Designing a minibinder for the MPN domain of Pcar_0065

How can a small protein cover a greasy patch whose borders are charged? That is the problem posed by this site on the MPN domain of the UPF0758 protein Pcar_0065 from Syntrophotalea carbinolica. Its helices present nonpolar side chains, which favor burial, beside arginines, which need water or a polar partner.

Target sequence: RYTSPQAVFAHFHERLRDHKRERFIALLLDSKNRLLREVGISEGSLTASIVHPRDVFAPVVRESAAAVLFVHNHPSGDPSPSREDLDITQRLREVGELMGVRVLDHIIIGDEGYVSLADRGVL

Starting minibinder: QAEFLLKELMTEEQIRLMRRAARKIEERYAPSASVFLVYPRRIGGRLYFVFLVYLRRGGRDRDKVYSFTEEEMREFLRQ

In silico complex, binder last:
Amino acid sequence: RYTSPQAVFAHFHERLRDHKRERFIALLLDSKNRLLREVGISEGSLTASIVHPRDVFAPVVRESAAAVLFVHNHPSGDPSPSREDLDITQRLREVGELMGVRVLDHIIIGDEGYVSLADRGVL
Amino acid sequence: QAEFLLKELMTEEQIRLMRRAARKIEERYAPSASVFLVYPRRIGGRLYFVFLVYLRRGGRDRDKVYSFTEEEMREFLRQ
């Protein structure tokens, strides 16, 4: 069950911080925020053709997820969101609203910490 | 390019209607409309066919959803 950004960071930090490329992961959740499935969406740049709403929301529809949470790493080690991170987050939130699927957070993993876009008021 | 999901919940005729409707949506909002996800959804016991569309209009990009019952889809196709 999803409980906090800190719990997500603790789970993913060791798995992702040493990766040399960005990995974008969607966590599909049921109506009680229990994990239904972890889906790797892309590896590499987050912009344009790499992360498309179809690739995120097709699995959401297949699994009948009620909510989704995103996790990705910055190989630089700096978890500060880029403009591209903000833009894709906004678009995914808007598509989620159209479909009745809650986008709970987008958590960016760095070497020593994380940024939660929900905590930053982006979501 | 549209991905059709949950086809096992639809008849062959319904799938054909959805393909036609997707094309009509793209034609009506050309030049920059693209249907990217299509699936059935049951709301209140009633079956709807949902189309997610990426639309560029007047230099702005946005996403939209269209939802039709089968009868509404047939009516849309007649327009």
């Amino acid at each position: 069950r999803y409980t906090s950004p800190q719990a997500v960071f603790a789970h993913f930090h060791e798995r992702l911080r040493d990766h040399k490329r960005e990995r974008f992961i969607a966590l599909l959740l049921d109506s009680k925020n229990r994990l239904l499935r972890e889906v790797g969406i892309s590896e590499g740049s987050l912009t344009a053709s790499i992360v498309h709403p179809r690739d995120v929301f097709a699995p959401v529809v297949r699994e009948s997820a009620a909510a989704v949470l995103f996790v990705h790493n910055h190989p630089s080690g700096d978890p500060s969101p880029s403009r591209e991170d903000l833009d894709i987050t906004q678009r995914l939130r808007e598509v989620g609203e159209l479909m009745g699927v809650r986008v709970l957070d987008h958590i960016i993993i760095g070497d020593e910490g994380y940024v939660s876009l929900a905590d930053r008021g982006v979501l | 390019q549209a991905e059709f999901l949950l086809k096992e919940l639809m008849t062959e005729e319904q799938i054909r209607l959805m393909r036609r409707a997707a094309r009509k949506i793209e034609e009506r909002y050309a030049p920059s409309a693209s249907v990217f996800l299509v699936y059935p959804r049951r709301i209140g016991g009633r079956l709807y066919f949902v189309f997610l569309v990426y639309l560029r209009r007047g230099g702005r990009d946005r996403d939209k959803v269209y939802s039709f019952t089968e009868e509404e889809m047939r009516e849309f196709l007649r327009q």

Every verdict on binding comes from a predicted interface, so structures and outcomes alike are computed, not measured.

The binder meets the target mainly through its strands. Its L5, L6, L37, Y39, L52 and V65 cover the target's F57, A58, V61, L98 and M99, while its F36 lies against the target's H52, P53 and R54. The binder's E3 and D63 form salt bridges with the target's R62 and R91, respectively. All mutations are in the binder. Each variant is made from the working design, the best so far, and its mutations are kept only if it comes out ahead.

1. What happens when L5→Y, Y39→M and V65→I alter the first, second and fourth strands together? Predicted binding is greatly reduced. The original residues cover the target's A58, V61, L98 and M99, but the variant has no reliable placement. A bulky tyrosine or a β-branched isoleucine may fit this surface poorly, though no single mutation can be blamed.

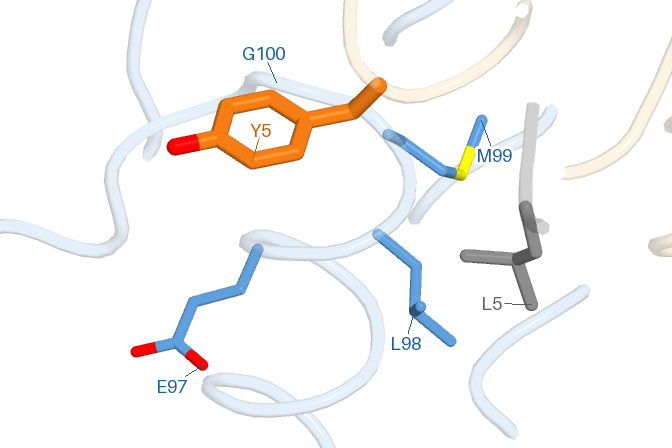
L5→Y with the old binder overlaid on the new pose, showing the old side chain in gray, the new in orange and target E97, L98, M99 and G100 in blue. Throughout, dashed lines are the polar contacts of just the one model drawn; some don't hold up in repeat predictions, and the text doesn't count them.

2. How does the binder respond to E3→W in the first strand and D63→Q in the fourth? It scores far below the working design. Both mutations remove a negative charge that pairs with a target arginine, R62 or R91. Losing those pairings is a plausible cause, but the new pose is too uncertain to interpret.

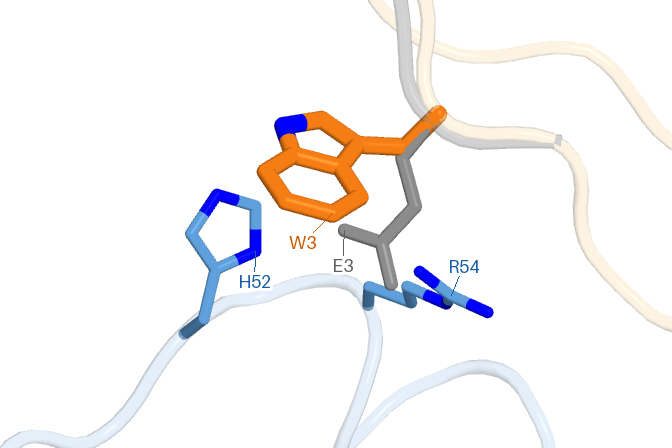
E3→W near target H52 and R54, with the old binder overlaid on the new pose.

3. What follows from E3→T together with F36→Q and L37→V in the second strand? The combination is predicted to be strongly deleterious. Before mutation, binder F36 covers target H52, P53 and R54, and binder L37 covers target F57 and A58. No trustworthy pose remains, perhaps because nonpolar bulk and an acid disappear at once.

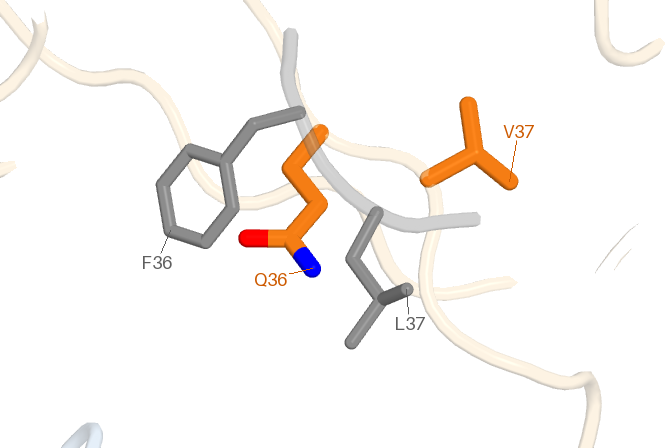
F36→Q and L37→V, with the old binder overlaid on the new pose.

4. What about I25→L in the first helix and Y39→F in the second strand? Predicted binding is essentially unchanged. Position 25 has no steady target contact, and F39 covers target V61 and M99 as tyrosine does, suggesting that the hydroxyl is dispensable. Elsewhere, binder Y54 gains contacts with target H52, P53 and R91, while binder L6 and R41 lose theirs.

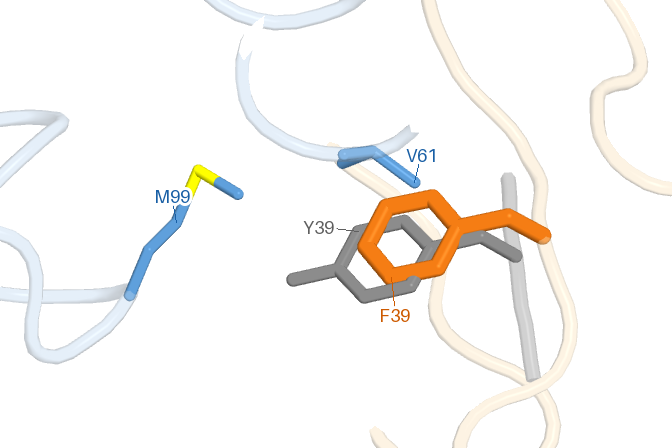
Y39→F beside target V61 and M99.

5. Where do Q1→M at the terminus, Y54→N in the third strand and D63→L in the fourth leave the design? It comes out behind in the prediction. Originally, binder Q1 makes a backbone hydrogen bond with target R54, and binder Y54 and D63 both engage target R91. The variant cannot be placed with confidence, but leucine has no way to replace the aspartate's salt bridge.

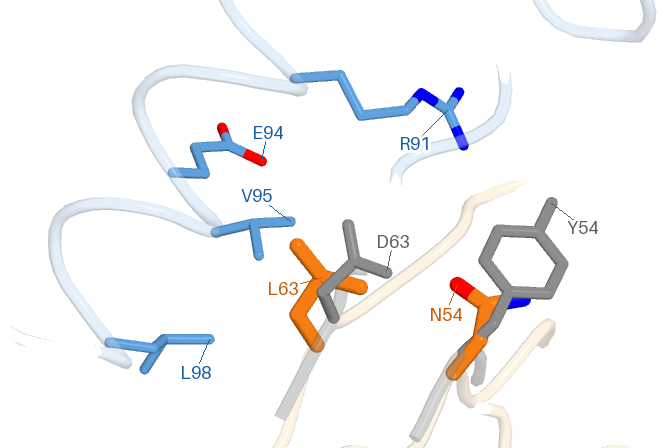
D63→L and Y54→N with target R91, E94, V95 and L98.

6. What if E3→Q and Y54→E move a negative charge from the first strand to the third? Predicted binding is probably reduced. E54 forms a salt bridge with target R91, as does binder D61. Q3 still touches target R54 but loses the bridge to target R62, and binder R41 gives up its hydrogen bond to the target's M99 backbone. The losses may outweigh the gains.

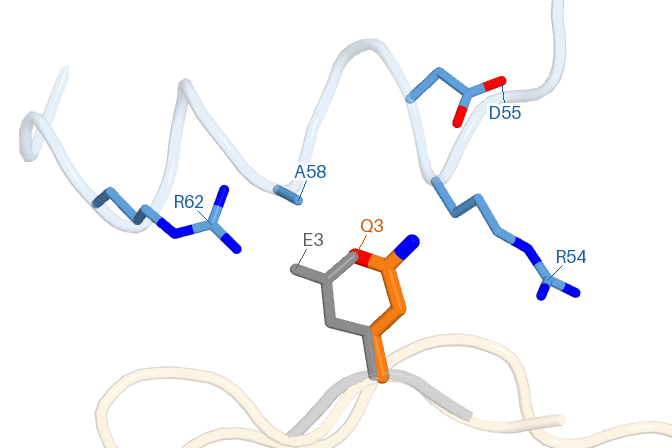
E3→Q with target R54, D55, A58 and R62.

7. How do F36→Q and I43→R, both in the second strand, fare together? The variant scores far below the working design. Its placement is uncertain, so only the old contacts guide us. I43 has no steady partner, whereas F36 rests on target H52, P53 and R54, which makes the glutamine the likelier culprit.

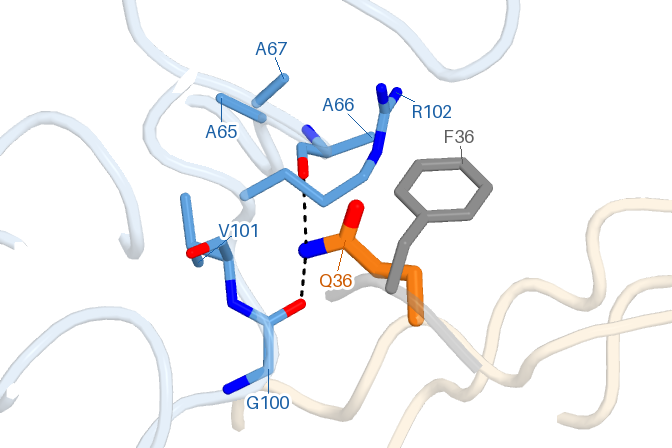
F36→Q near target A65 to A67 and G100 to R102, with the old binder overlaid on the new pose.

8. What does Y39→F do in the company of Q1→M? The pair is predicted to be neutral. The ring at 39 again covers target V61 and M99. M1 only grazes target R54, where Q1 makes a backbone hydrogen bond, so that terminal bond seems to contribute little.

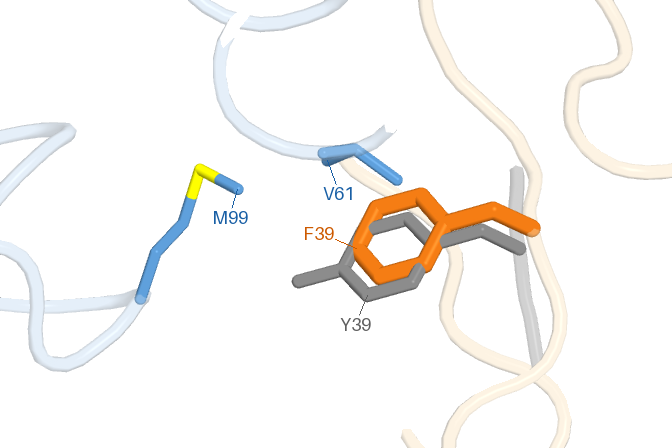
Y39→F with target V61 and M99.

9. What should we expect from E3→D, F36→Q and L37→W? Predicted binding is sharply reduced. The acid that reaches target R62 is shortened, the ring over target P53 is removed, and a large indole replaces the leucine on target F57 and A58. Any of these could disturb the fit, and there is no dependable pose to tell them apart.

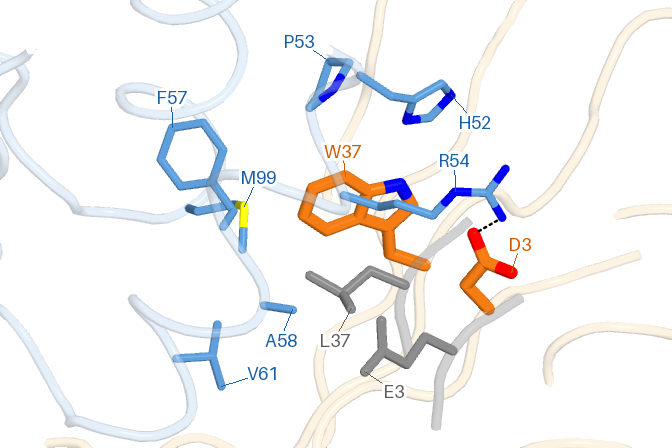
L37→W and E3→D with target H52, P53, R54, F57, A58, V61 and M99.

10. How about pairing L5→Y with Y39→E? This variant comes out far behind in the prediction. L5 and Y39 both lie against target V61, and no convincing arrangement emerges without them. Burying a carboxylate on nonpolar surface is generally costly, although L5→Y, shared with the first variant, could also be responsible.

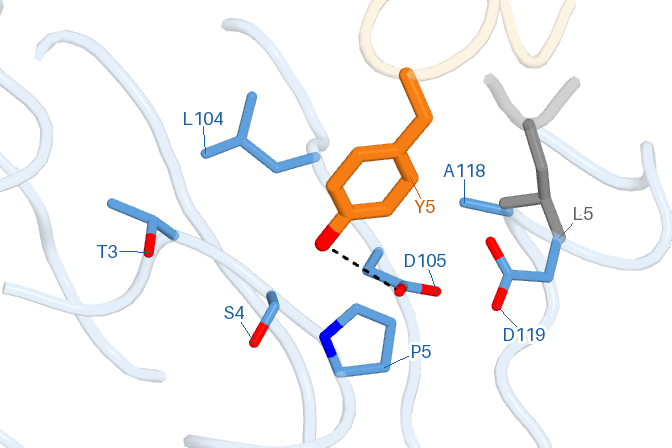
L5→Y near target T3, S4, P5, L104 and D105, with the old binder overlaid on the new pose.

11. What comes of Y39→F with Y54→S in the third strand and D61→E in the fourth? Predicted binding is greatly improved, and this becomes the working design. F39 keeps the contacts with target V61 and M99. S54 hydrogen bonds to target R91 where tyrosine leans against it, and E61 forms a salt bridge with that arginine where the shorter aspartate has no steady contact. Binder L37 also picks up target R54. Since earlier variants with Y39→F are neutral, the polar partners around target R91 are the likelier source of the gain.

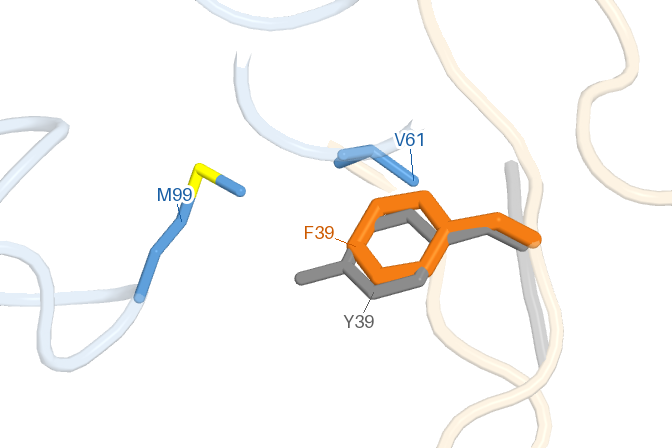
Y39→F next to target V61 and M99.

12. What is the effect of E12→P and R23→E in the first helix, together with I43→R? The variant scores above the working design and replaces it. Unlike isoleucine, R43 can donate a hydrogen bond, and it reaches the backbone of target M99. That bond offers an explanation, but the helix mutations could act through the binder's fold despite having no steady target contact.

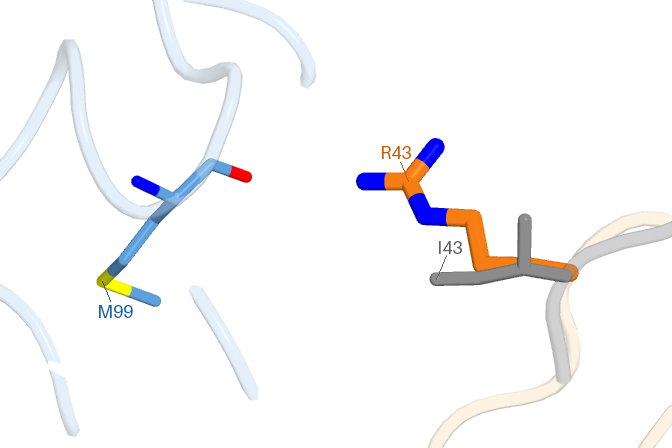
I43→R beside target M99.

13. How do F36→D, F39→Y and S54→N change matters? Predicted binding stays about the same. D36 remains against target R54 and adds a salt bridge, which may compensate for the missing ring in a way uncharged glutamine cannot. Y39 still covers target V61 and M99. N54 only brushes target H52 and R91, losing serine's hydrogen bond, and binder L52 leaves target M99.

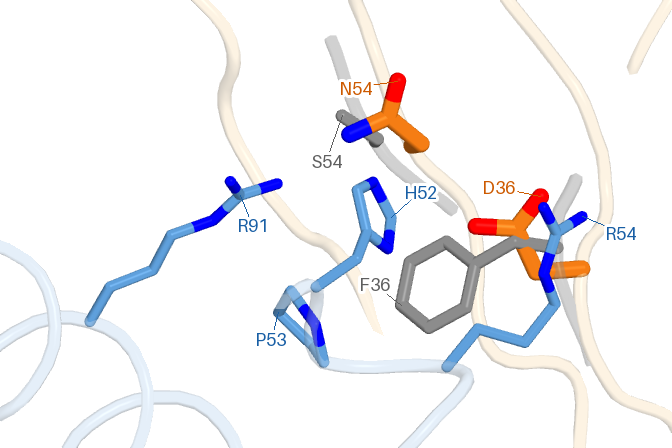
F36→D and S54→N with target H52, P53, R54 and R91.

14. What happens with E3→Y, L37→M and F39→Y across the first two strands? The set is predicted to be neutral. Y3 gives up the salt bridge to target R62 but lies on target R54 and A58 and hydrogen bonds to target D55, apparently a fair exchange. Flexible M37 keeps target F57 and A58 while trading target R54 for M99, and Y39 preserves the ring's contacts.

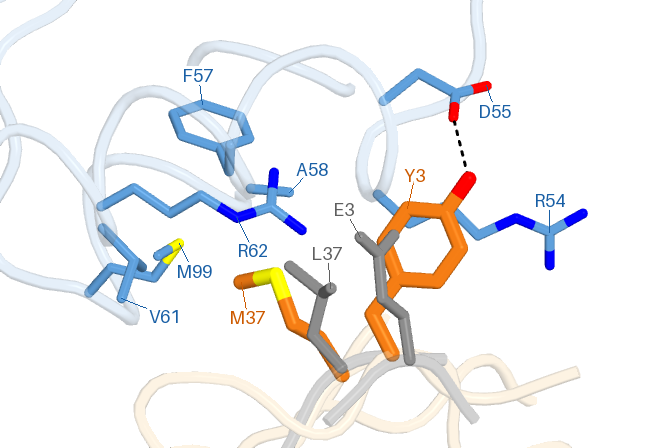
L37→M and E3→Y with target R54, D55, F57, A58, R62 and M99.

15. And if E3→Y comes with L52→Y and S54→D in the third strand? The variant scores level with the working design. Y3 repeats its contacts, Y52 adds packing and a backbone hydrogen bond at target L98, and D54 forms a salt bridge with target R91. Binder R60 pairs with target E94, while binder V65 loses target L98. A richer set of contacts need not mean better predicted binding.

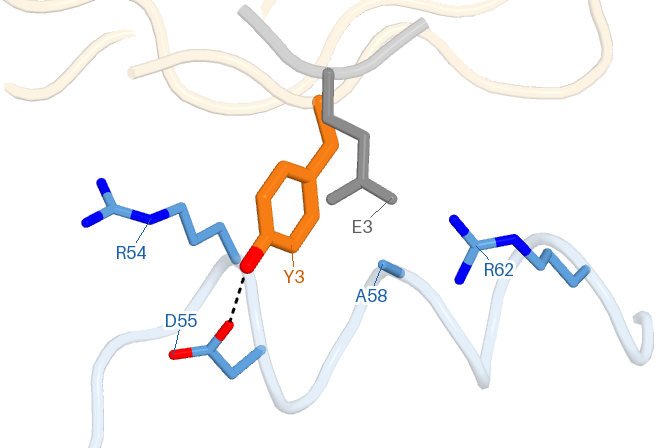
E3→Y with target R54, D55, A58 and R62.

16. What do the neighboring mutations S54→E and L55→I bring? They are predicted to be slightly beneficial, and both enter the working design. Where serine hydrogen bonds to target R91, the longer, charged E54 forms a salt bridge and also hydrogen bonds to target H52. Binder E61 loses its own bridge to that arginine, which may limit the gain. Position 55 has no steady target contact before or after. E54 also appears in the sixth variant, so its value may depend on the surrounding sequence.

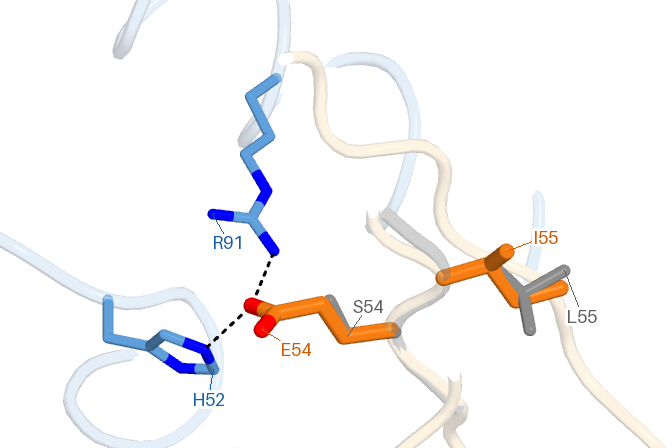
S54→E and L55→I with target H52 and R91.

17. How does the design take M18→F and M73→L in the helices, plus E61→L in the fourth strand? Predicted binding is much the same. Neither helix position steadily meets the target, and L61 rests against target R91 as E61 does. With binder E54 and D63 already pairing with that arginine, a charge at 61 appears optional.

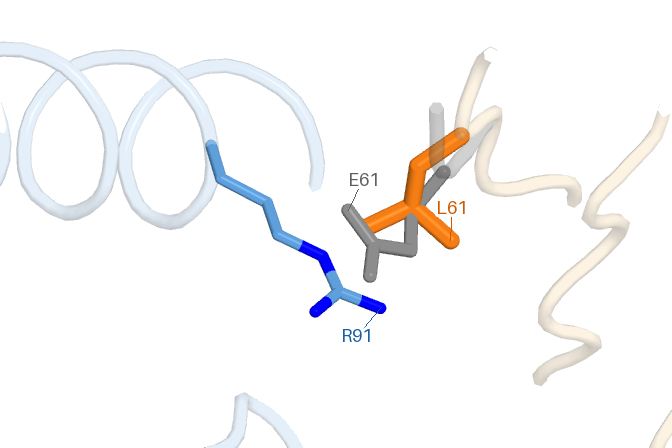
E61→L beside target R91.

18. What results from F39→Y, E54→N and the loop mutation G58→D? The variant comes out behind in the prediction. Y39 holds the same contacts and D58 finds no steady partner. N54 loses the hydrogen bond to target H52 and scarcely reaches target R91, although binder E61 resumes its salt bridge there. Losing E54 is a plausible cause, but N54 is tolerated in the thirteenth variant, so replacing the loop's flexible glycine may matter too.

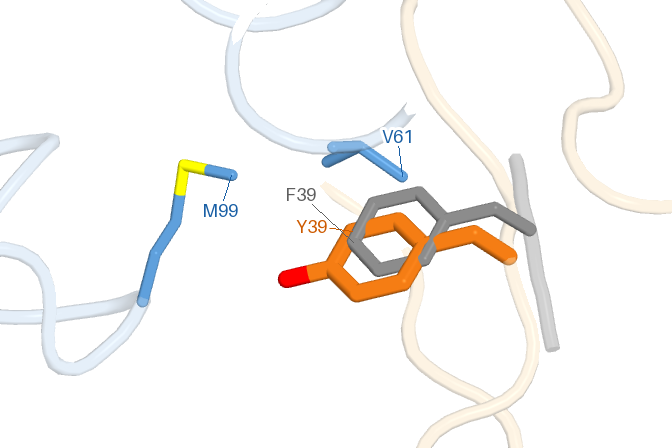
F39→Y beside target V61 and M99.

19. What about R43→M in the second strand with D63→G in the fourth? The pair is predicted to be strongly deleterious. M43 loses the hydrogen bond to the target's M99 backbone. G63 loses both the salt bridge to target R91 and the packing against target V95, and only skims target E94 and L98. Glycine also tends to destabilize strands. New bonds from binder Q1 and E61 evidently do not compensate, and the two mutations' effects cannot be separated.

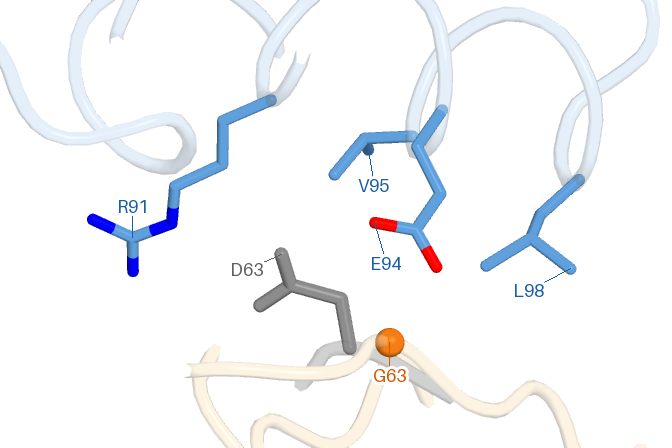
D63→G with target R91, E94, V95 and L98.

The best design overall is the sixteenth variant, whose predicted binding is far above that of the start and whose interface is modelled with confidence. It carries E12→P, R23→E, Y39→F, I43→R, Y54→E, L55→I and D61→E.

Final sequence: QAEFLLKELMTPEQIRLMRRAAEKIEERYAPSASVFLVFPRRRGGRLYFVFLVEIRRGGRERDKVYSFTEEEMREFLRQ

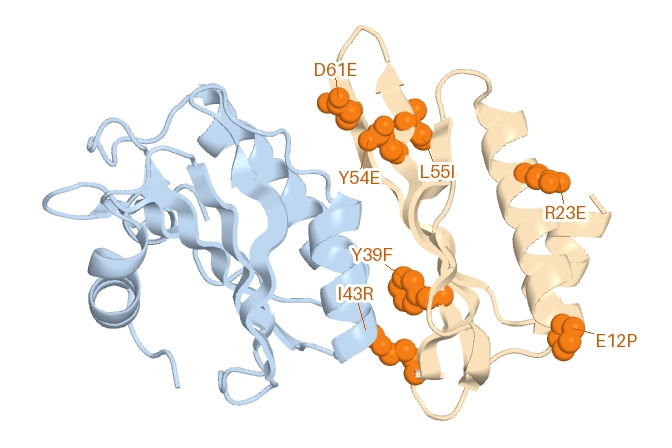
The final complex, with the target in pale blue, the binder in pale orange and side chains that differ from the start as orange spheres.

So what does this target want from a binder? The predictions favor a nonpolar strand face over the target's F57, A58, V61, L98 and M99. On the binder, that means leucine at 5, leucine or methionine at 37 and phenylalanine or tyrosine at 39, supported by L6, L52 and V65. Binder position 36 suits phenylalanine and tolerates an aspartate that pairs with target R54.

Around that face, the predictions favor polar partners matched to the target. Target R91 is best served by aspartate at binder position 63 and glutamate at 54, with a design combining S54 and E61 close behind. Arginines at binder positions 41 and 43 supply hydrogen bonds to the target's M99 backbone. Binder position 3 can use glutamate to reach target R62 or tyrosine to reach target D55.

The predictions disfavor designs that remove the binder's D63, or that carry glutamine at 36, tyrosine at 5, valine or tryptophan at 37, or methionine or glutamate at 39. Because these mutations always arrive with others, the firmest warnings are the ones that recur most: keep the acid at 63, and avoid exchanging the ring at 36 for glutamine.